A binder at this site has to cover exposed aromatic and aliphatic side chains while also accommodating the acidic and backbone groups beside them, on a surface made of strands and loops. The target is a transcobalamin-like C-terminal domain-containing protein from Bacillota, and the binder is a helical minibinder of 83 residues.

Target sequence: MSIVGDEEHGTILAATEVEVEKGDSVLDLLKRITRGNKVQMEFSGAKGFAYVEGIDNLYEFDRGAESGWMYRVNGEFPSKSAGAYTVTPGDTIEWLYTLDLGKDLGAKAP

Starting design: SLPAFEEQLSQVDMLFIRSSKRAVKEIREALERAREDGSPEEIEDLERRLAEVRERFHDFLRNVLGLSLESEEGQFFLDLVFN

Predicted complex (target, then binder):
């Protein structure tokens, strides 16, 4: 799992292997890796309603109303919340900060 | 029915809803200030920006979520974003 912020924060966490436990969600892995590397993270909601608000003191809306955190699995942006995506061993997970609702990351925006 | 519908929202849909709510809040706060100490041009610009956010959100509800604006679900999201 890697975590890449905006231009100022840069790479917050370079690609790091995380042990996958049975039934782990993307959010469960994010909690584990940020805790283990002393990276601040805040989220709200549970499971399918979970939303990551901030990582490393970089928060949604810190770079305008269209800015926030997204996750990508194996190069694709899942439709599921991070709390609802069950991880398979070998999955590559990236947390990426968008400036414009994912358009800058190649995601399909409304 | 609302909790079940929220489980169908994609991460991009959630971003857009939260982004829209924030934009409305910021524009309304700017309007409040402009109506006290701003110019007529500033007020007109802010009102135009608010109308654009509203129309984009209406299109999102209709075309992305497939919701009628008069539906229970459509009214929930309109209230969430616009109070």
């Amino acid at each position: 799992m890697s975590i890449v912020g905006d231009e100022e924060h840069g790479t917050i966490l370079a690609a790091t292997e995380v042990e996958v436990e049975k039934g782990d969600s993307v959010l469960d892995l994010l909690k584990r890796i940020t805790r283990g590397n002393k990276v601040q993270m805040e989220f709200s909601g549970a499971k399918g309603f979970a939303y990551v608000e901030g990582i490393d003191n970089l928060y949604e809306f810190d770079r305008g109303a269209e800015s926030g955190w997204m996750y990508r699995v194996n190069g694709e942006f899942p439709s599921k919340s991070a709390g609802a995506y069950t991880v398979t061993p070998g999955d590559t997970i990236e947390w990426l900060y968008t400036l414009d609702l994912g358009k800058d990351l190649g995601a399909k925006a409304p | 029915s609302l909790p079940a519908f929220e489980e169908q929202l994609s991460q991009v849909d959630m971003l857009f809803i939260r982004s829209s709510k924030r934009a409305v809040k910021e524009i309304r706060e700017a309007l409040e200030r402009a109506r006290e100490d701003g110019s007529p041009e500033e007020i007109e610009d802010l009102e135009r920006r608010l109308a654009e956010v509203r129309e984009r959100f209406h299109d999102f509800l209709r075309n992305v979520l497939g919701l009628s604006l008069e539906s229970e679900e459509g009214q929930f999201f309109l209230d969430l974003v616009f109070n």

All complexes described here are computed models, and every binding outcome is a prediction, not a measurement. Each variant is made from, and compared with, the working design, meaning the best design so far. Target residues are labelled as such, and all others belong to the binder.

## Variant 1

With R18E and R22I in the binder, predicted affinity falls steeply. Both sit on helix 2, where R18 forms salt bridges with target E53 and E60, and R22 lies against target F61 and A65. The variant cannot be placed reliably. Repulsion between E18 and the acidic pair is a plausible cause, though R22I may contribute.

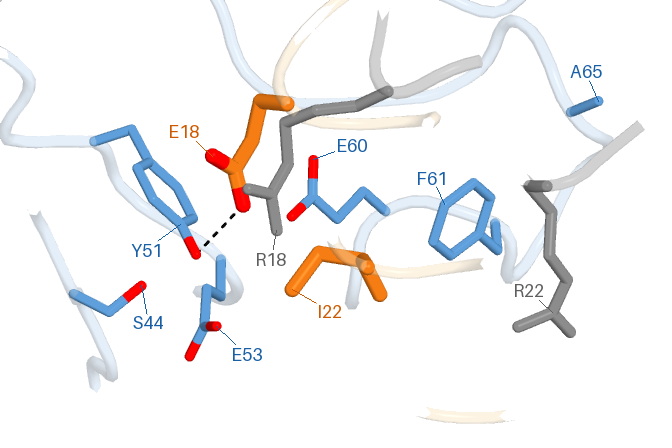
R18E and R22I beside target Y51, E53, E60, F61 and A65, with old side chains gray, new ones orange and target residues blue. Dashes in these pictures mark polar contacts in a single prediction; only those that persist from model to model count as bonds in the text.

## Variant 2

L9M with L15Y probably makes a far worse binder. L9, in a loop, only grazes target S79, whereas L15 on helix 2 nestles among target Y51, M70 and L101. The new contacts are uncertain, but a rigid ring tipped with a hydroxyl may fit poorly in this largely nonpolar patch.

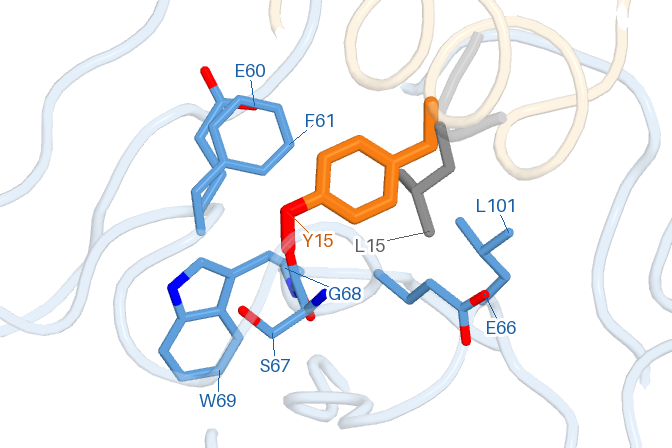
L15Y near target F61, G68, W69 and L101.

## Variant 3

Following E6W and R18Y, the binder is expected to bind less tightly. E6, on helix 1, originally rests against target F49, and no dependable model shows whether tryptophan does the same. Tyrosine cannot replace the salt bridges of R18, which may account for the decline.

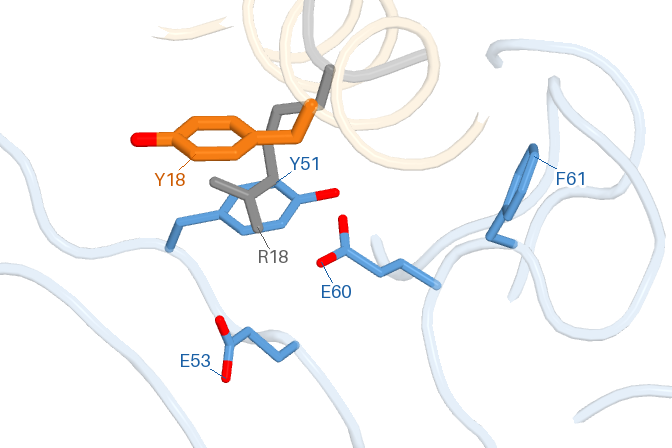
R18Y with target Y51, E53, E60 and F61.

## Variant 4

Adding Q11I and L15N is predicted to make binding much weaker. Q11, on helix 2, touches target M70 and Y71 and hydrogen bonds to the backbone of target Y71 and P78. An isoleucine side chain cannot make such bonds, while asparagine brings an amide to the nonpolar surroundings of L15. Either could be costly, but the variant's placement is unresolved.

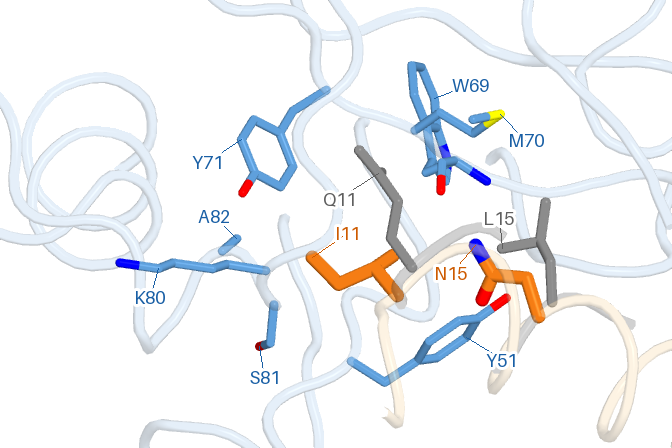
Q11I and L15N, overlaid on the working design's pose, near target Y51, W69, M70 and Y71.

## Variant 5

The predicted effect of Q11V and R18M is to weaken binding greatly. No reliable complex emerges. Both edits replace polar groups with nonpolar ones, so the likely costs are the side-chain hydrogen bonds of Q11 and the pairing of R18 with target E53 and E60.

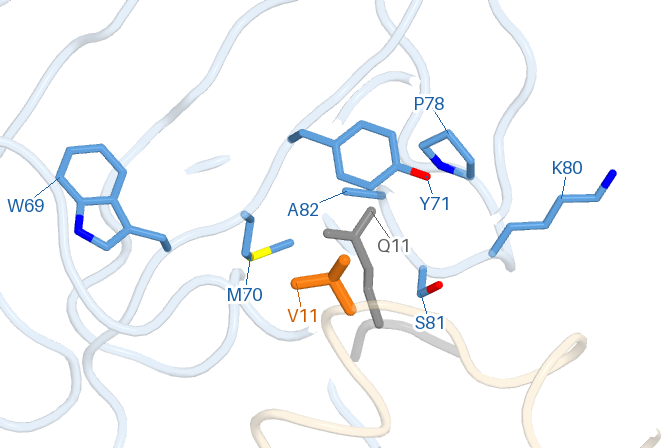
Q11V near target W69, M70, Y71 and P78.

## Variant 6

After E6Q and R18L, the modelled binder holds the target more loosely than the working design does. Q6 still meets target F49 and L18 still meets target Y51, but the salt bridges are gone. Elsewhere, E7, S10 and Q11 lose contacts while V12 and S19 gain them. The result suggests that nonpolar contact at position 18 does not make up for the missing charge.

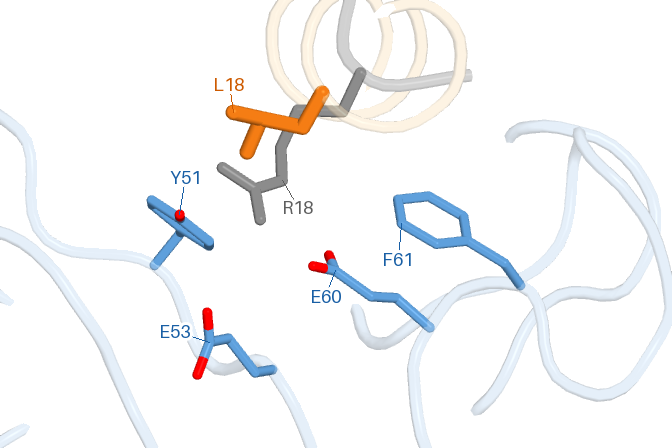
R18L beside target Y51, E53, E60 and F61.

## Variant 7

When L15F and F16L go into the binder, predicted affinity falls. These neighbours both touch target L101 in the working design, and F16 also reaches target P110. Exchanging them preserves composition, so side-chain shape at each position appears to matter. The new arrangement is too uncertain to show which fits poorly.

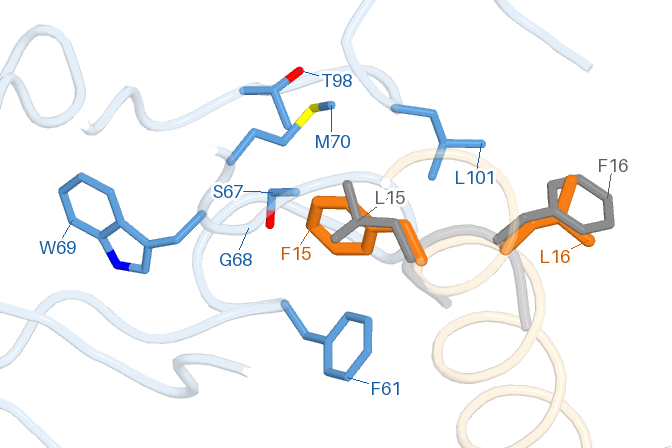
L15F and F16L near target W69, M70, T98 and L101.

## Variant 8

L15G with R22S is predicted to give a far worse binder. Glycine removes the side chain that meets target Y51, M70 and L101, and serine has much less reach than arginine toward target F61 and A65. Lost packing is a reasonable inference, although there is no trustworthy structure to confirm it.

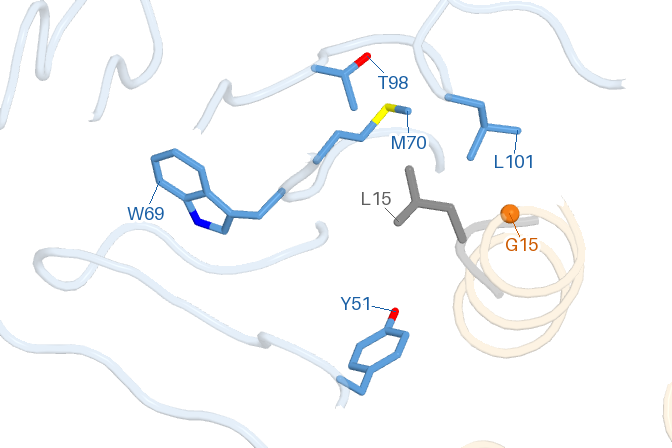
L15G with target Y51, W69, M70, T98 and L101.

## Variant 9

Following E6M and V12L, the binder is predicted to bind more tightly. M6 keeps the contact with target F49, now without a charge beside the ring. On helix 2, V12 touches target A109 and P110, while the longer L12 meets target M70, A107 and K108. E7 also gains contact with target G48. Better nonpolar packing at either edited position could explain the gain, and both edits enter the working design.

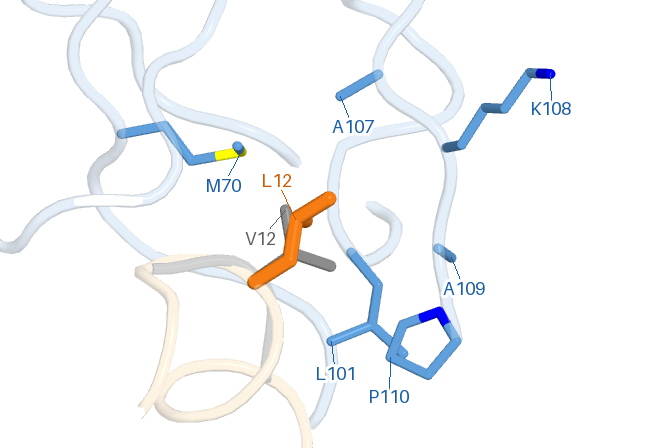
V12L among target M70, A107, K108, A109 and P110.

## Variant 10

Adding S10A and R22M is expected to make binding weaker. In the loop, A10 touches target S79 as serine does, and M22 keeps the arginine's contacts with target F61 and A65. Both edits reduce polarity, but the unchanged contacts do not explain the loss.

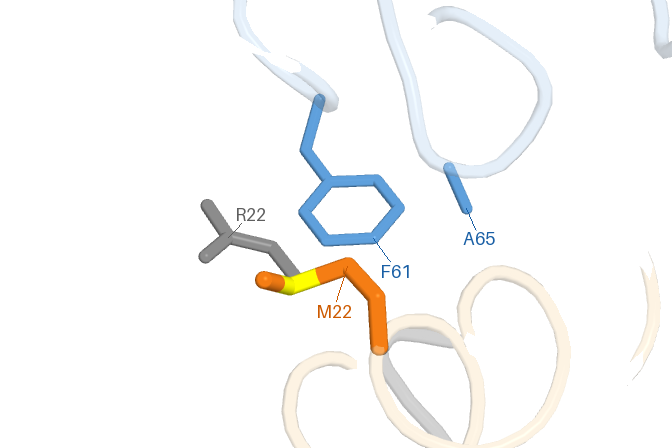
R22M beside target F61 and A65.

## Variant 11

What M6L and S10Q do to predicted binding is weaken it sharply. In the working design, M6 lies against target F49 and S10 against target S79. Glutamine might crowd the loop, or branched leucine might suit the ring less well, but without a credible placement the cause remains open.

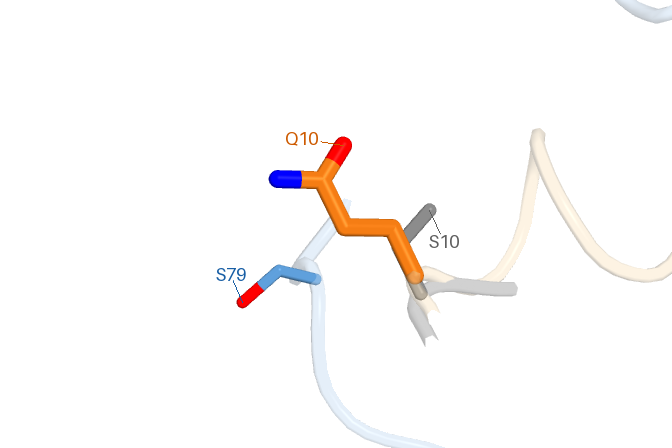
S10Q next to target S79.

## Variant 12

After E26R and F60P, the binder is expected to hold the target far more loosely. E26 on helix 2 only brushes target A65, while F60 on helix 3 rests against target P110. The variant's contacts cannot be assigned. Proline removes the aromatic ring and lacks the backbone NH that a helix uses, so it may disturb both contact and fold.

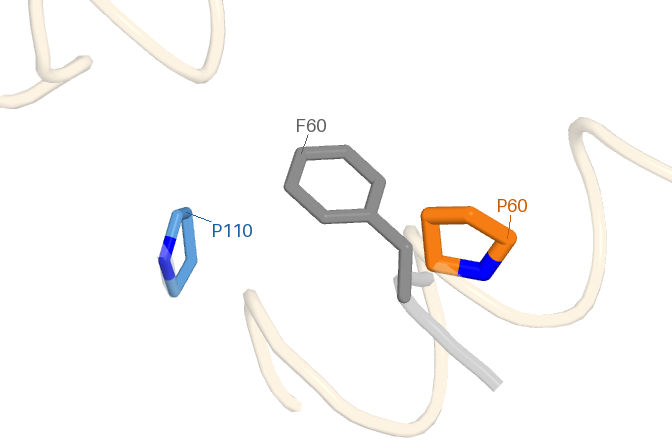
F60P next to target P110.

## Variant 13

With R22Q and A23K in the binder, predicted affinity rises substantially. Q22 retains the contacts with target F61 and A65. One step along helix 2, A23 hardly reaches target A65, whereas K23 lies along target A65 and E66 and forms a salt bridge with the latter. This charge pair is the likeliest explanation, though the edits are not tested separately. Both are carried forward.

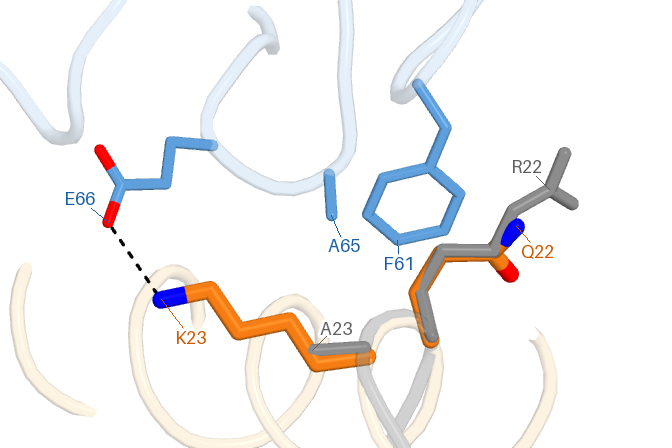
R22Q and A23K with target F61, A65 and E66.

## Variant 14

F16V with S19G probably makes a worse binder. V16 still touches target L101 and P110, but with a smaller side chain. G19 loses the serine's hydrogen bond to the backbone of target A65 and only skims the surface. Either change may outweigh the contacts that Q11 gains with target V52, W69 and W95.

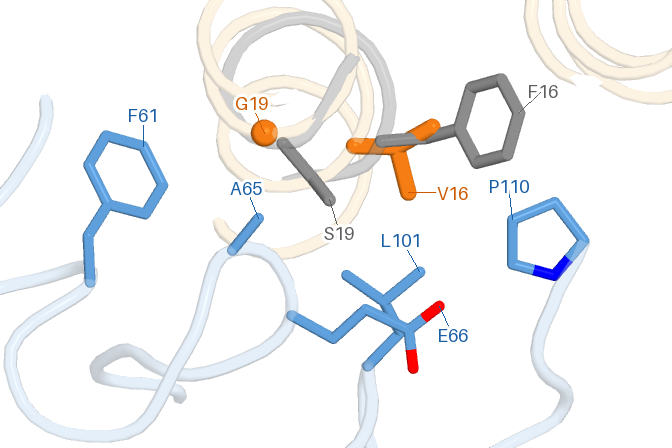
F16V and S19G near target F61, A65, L101 and P110.

## Variant 15

Following L15I and S19V, the binder is predicted to bind far less tightly. I15 keeps the partners of leucine, and V19 exchanges the hydrogen bond for contact with target A65, E66 and L101. Valine may cover a backbone group without satisfying it. Both new residues also branch at the beta carbon, which helices tend to disfavor.

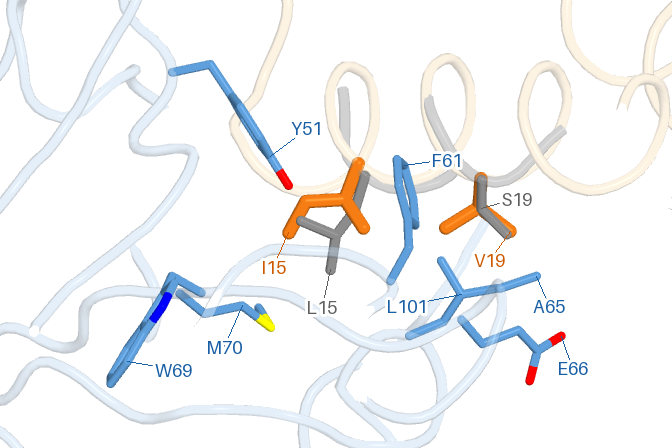
L15I and S19V with target Y51, A65, E66, M70 and L101.

## Variant 16

Adding Q11N and L15M is expected to make binding tighter. M15 keeps target Y51, M70 and L101 and extends to target G68, W69 and T98, suggesting that a flexible, unbranched chain follows this surface well. The shorter N11 gives up the hydrogen bonds of Q11 for one to the backbone of target W69, and touches target Y51 and Y71. Either edit may contribute, and both join the working design.

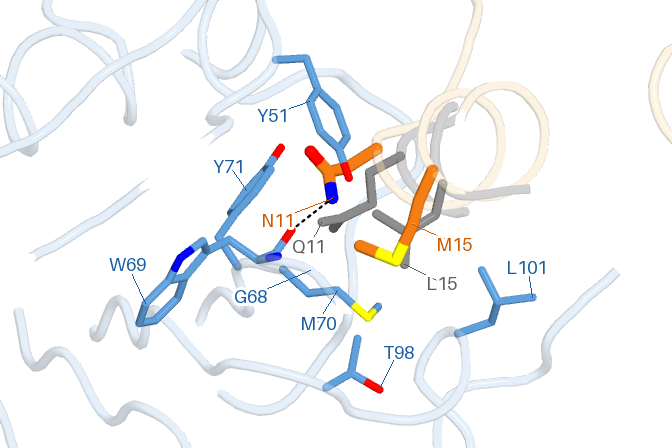
L15M and Q11N among target Y51, G68, W69, M70, Y71 and T98.

## Variant 17

The computed effect of R18E and F60M is to weaken binding severely. E18 stays against target Y51 but loses the salt bridges and a hydrogen bond that R18 makes to target S44 in the working design. Its negative charge also sits close to target E60. M60 scarcely reaches target P110, and N11 loses target Y51. New contacts from L12, S19 and V64 apparently cannot compensate.

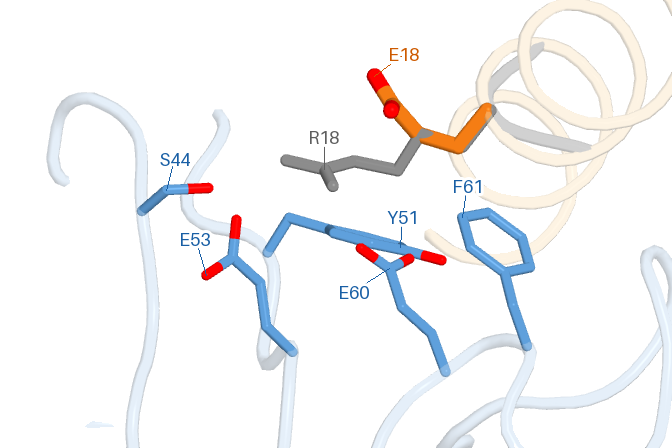
R18E beside target S44, Y51, E53 and E60.

## Variant 18

After S19M and F60L, the modelled binder holds on far more loosely than the working design does. M19 touches target A65, E66 and L101 but lacks the serine's hydrogen bond, and K23 no longer lies along target E66. L60 keeps contact with target P110, joined by V64. Position 19 again appears to need a small polar residue, although losing the ring of F60 may also count.

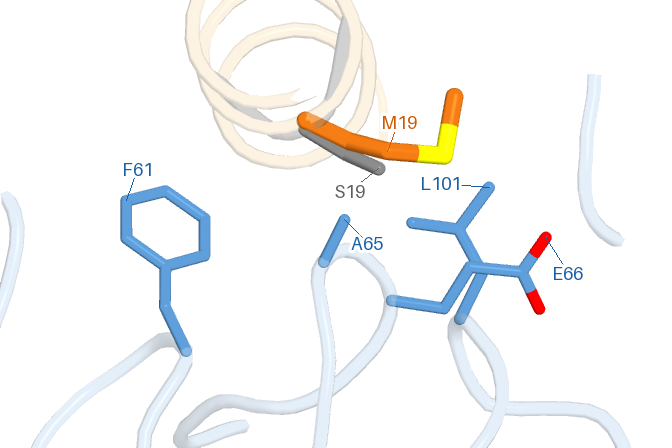
S19M near target F61, A65, E66 and L101.

## Variant 19

When Q22R and V64T go into the binder, predicted affinity stays about the same. Arginine meets target F61 and A65 as glutamine does, and position 64 on helix 3 remains at the fringe of target P110. The working design is unchanged. Since restoring R22 has little apparent cost, A23K probably supplies most of the gain in variant 13.

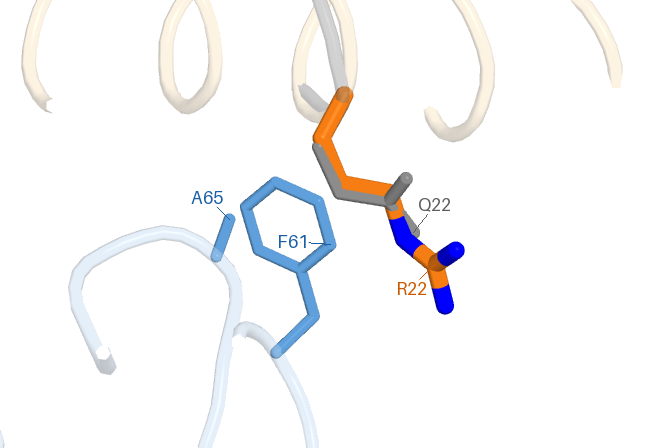
Q22R beside target F61 and A65.

## The final design and the target's preferences

The best design overall is variant 16, which carries E6M, Q11N, V12L, L15M, R22Q and A23K and is predicted to bind far better than the starting design.

Final sequence: SLPAFMEQLSNLDMMFIRSSKQKVKEIREALERAREDGSPEEIEDLERRLAEVRERFHDFLRNVLGLSLESEEGQFFLDLVFN

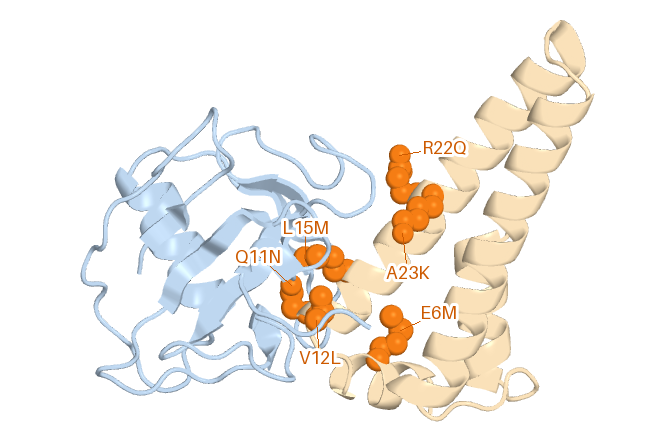
The whole final complex, with the target pale blue, the binder pale orange and side chains that differ from the start as orange spheres.

The predictions favor an interface carried by helix 2, with nonpolar contacts supported by well-placed polar groups. Because every variant pairs two edits, preferences at single positions are inferences. Position 15 appears best served by methionine, or otherwise leucine, against target Y51, M70 and L101. Around it, L12 meets target M70, L101 and P110 in the final model, F16 and F60 cover target P110, and M6 and the unedited M14 lie against target F49.

Among polar positions, the models favor an amide at 11 and serine at 19, each hydrogen bonded to the target backbone. They also favor positive charge opposite the acidic residues, with arginine at 18 for target E53 and E60 and lysine at 23 for target E66. Position 22 accepts glutamine or arginine.

The predictions argue against aromatic, beta-branched or polar residues and glycine at 15, neutral or acidic residues at 18, nonpolar replacements at 11, 19 and 22, and loss of the rings at 16 and 60. Added nonpolar contact does not appear to pay on this surface when it costs a hydrogen bond or salt bridge that nothing replaces.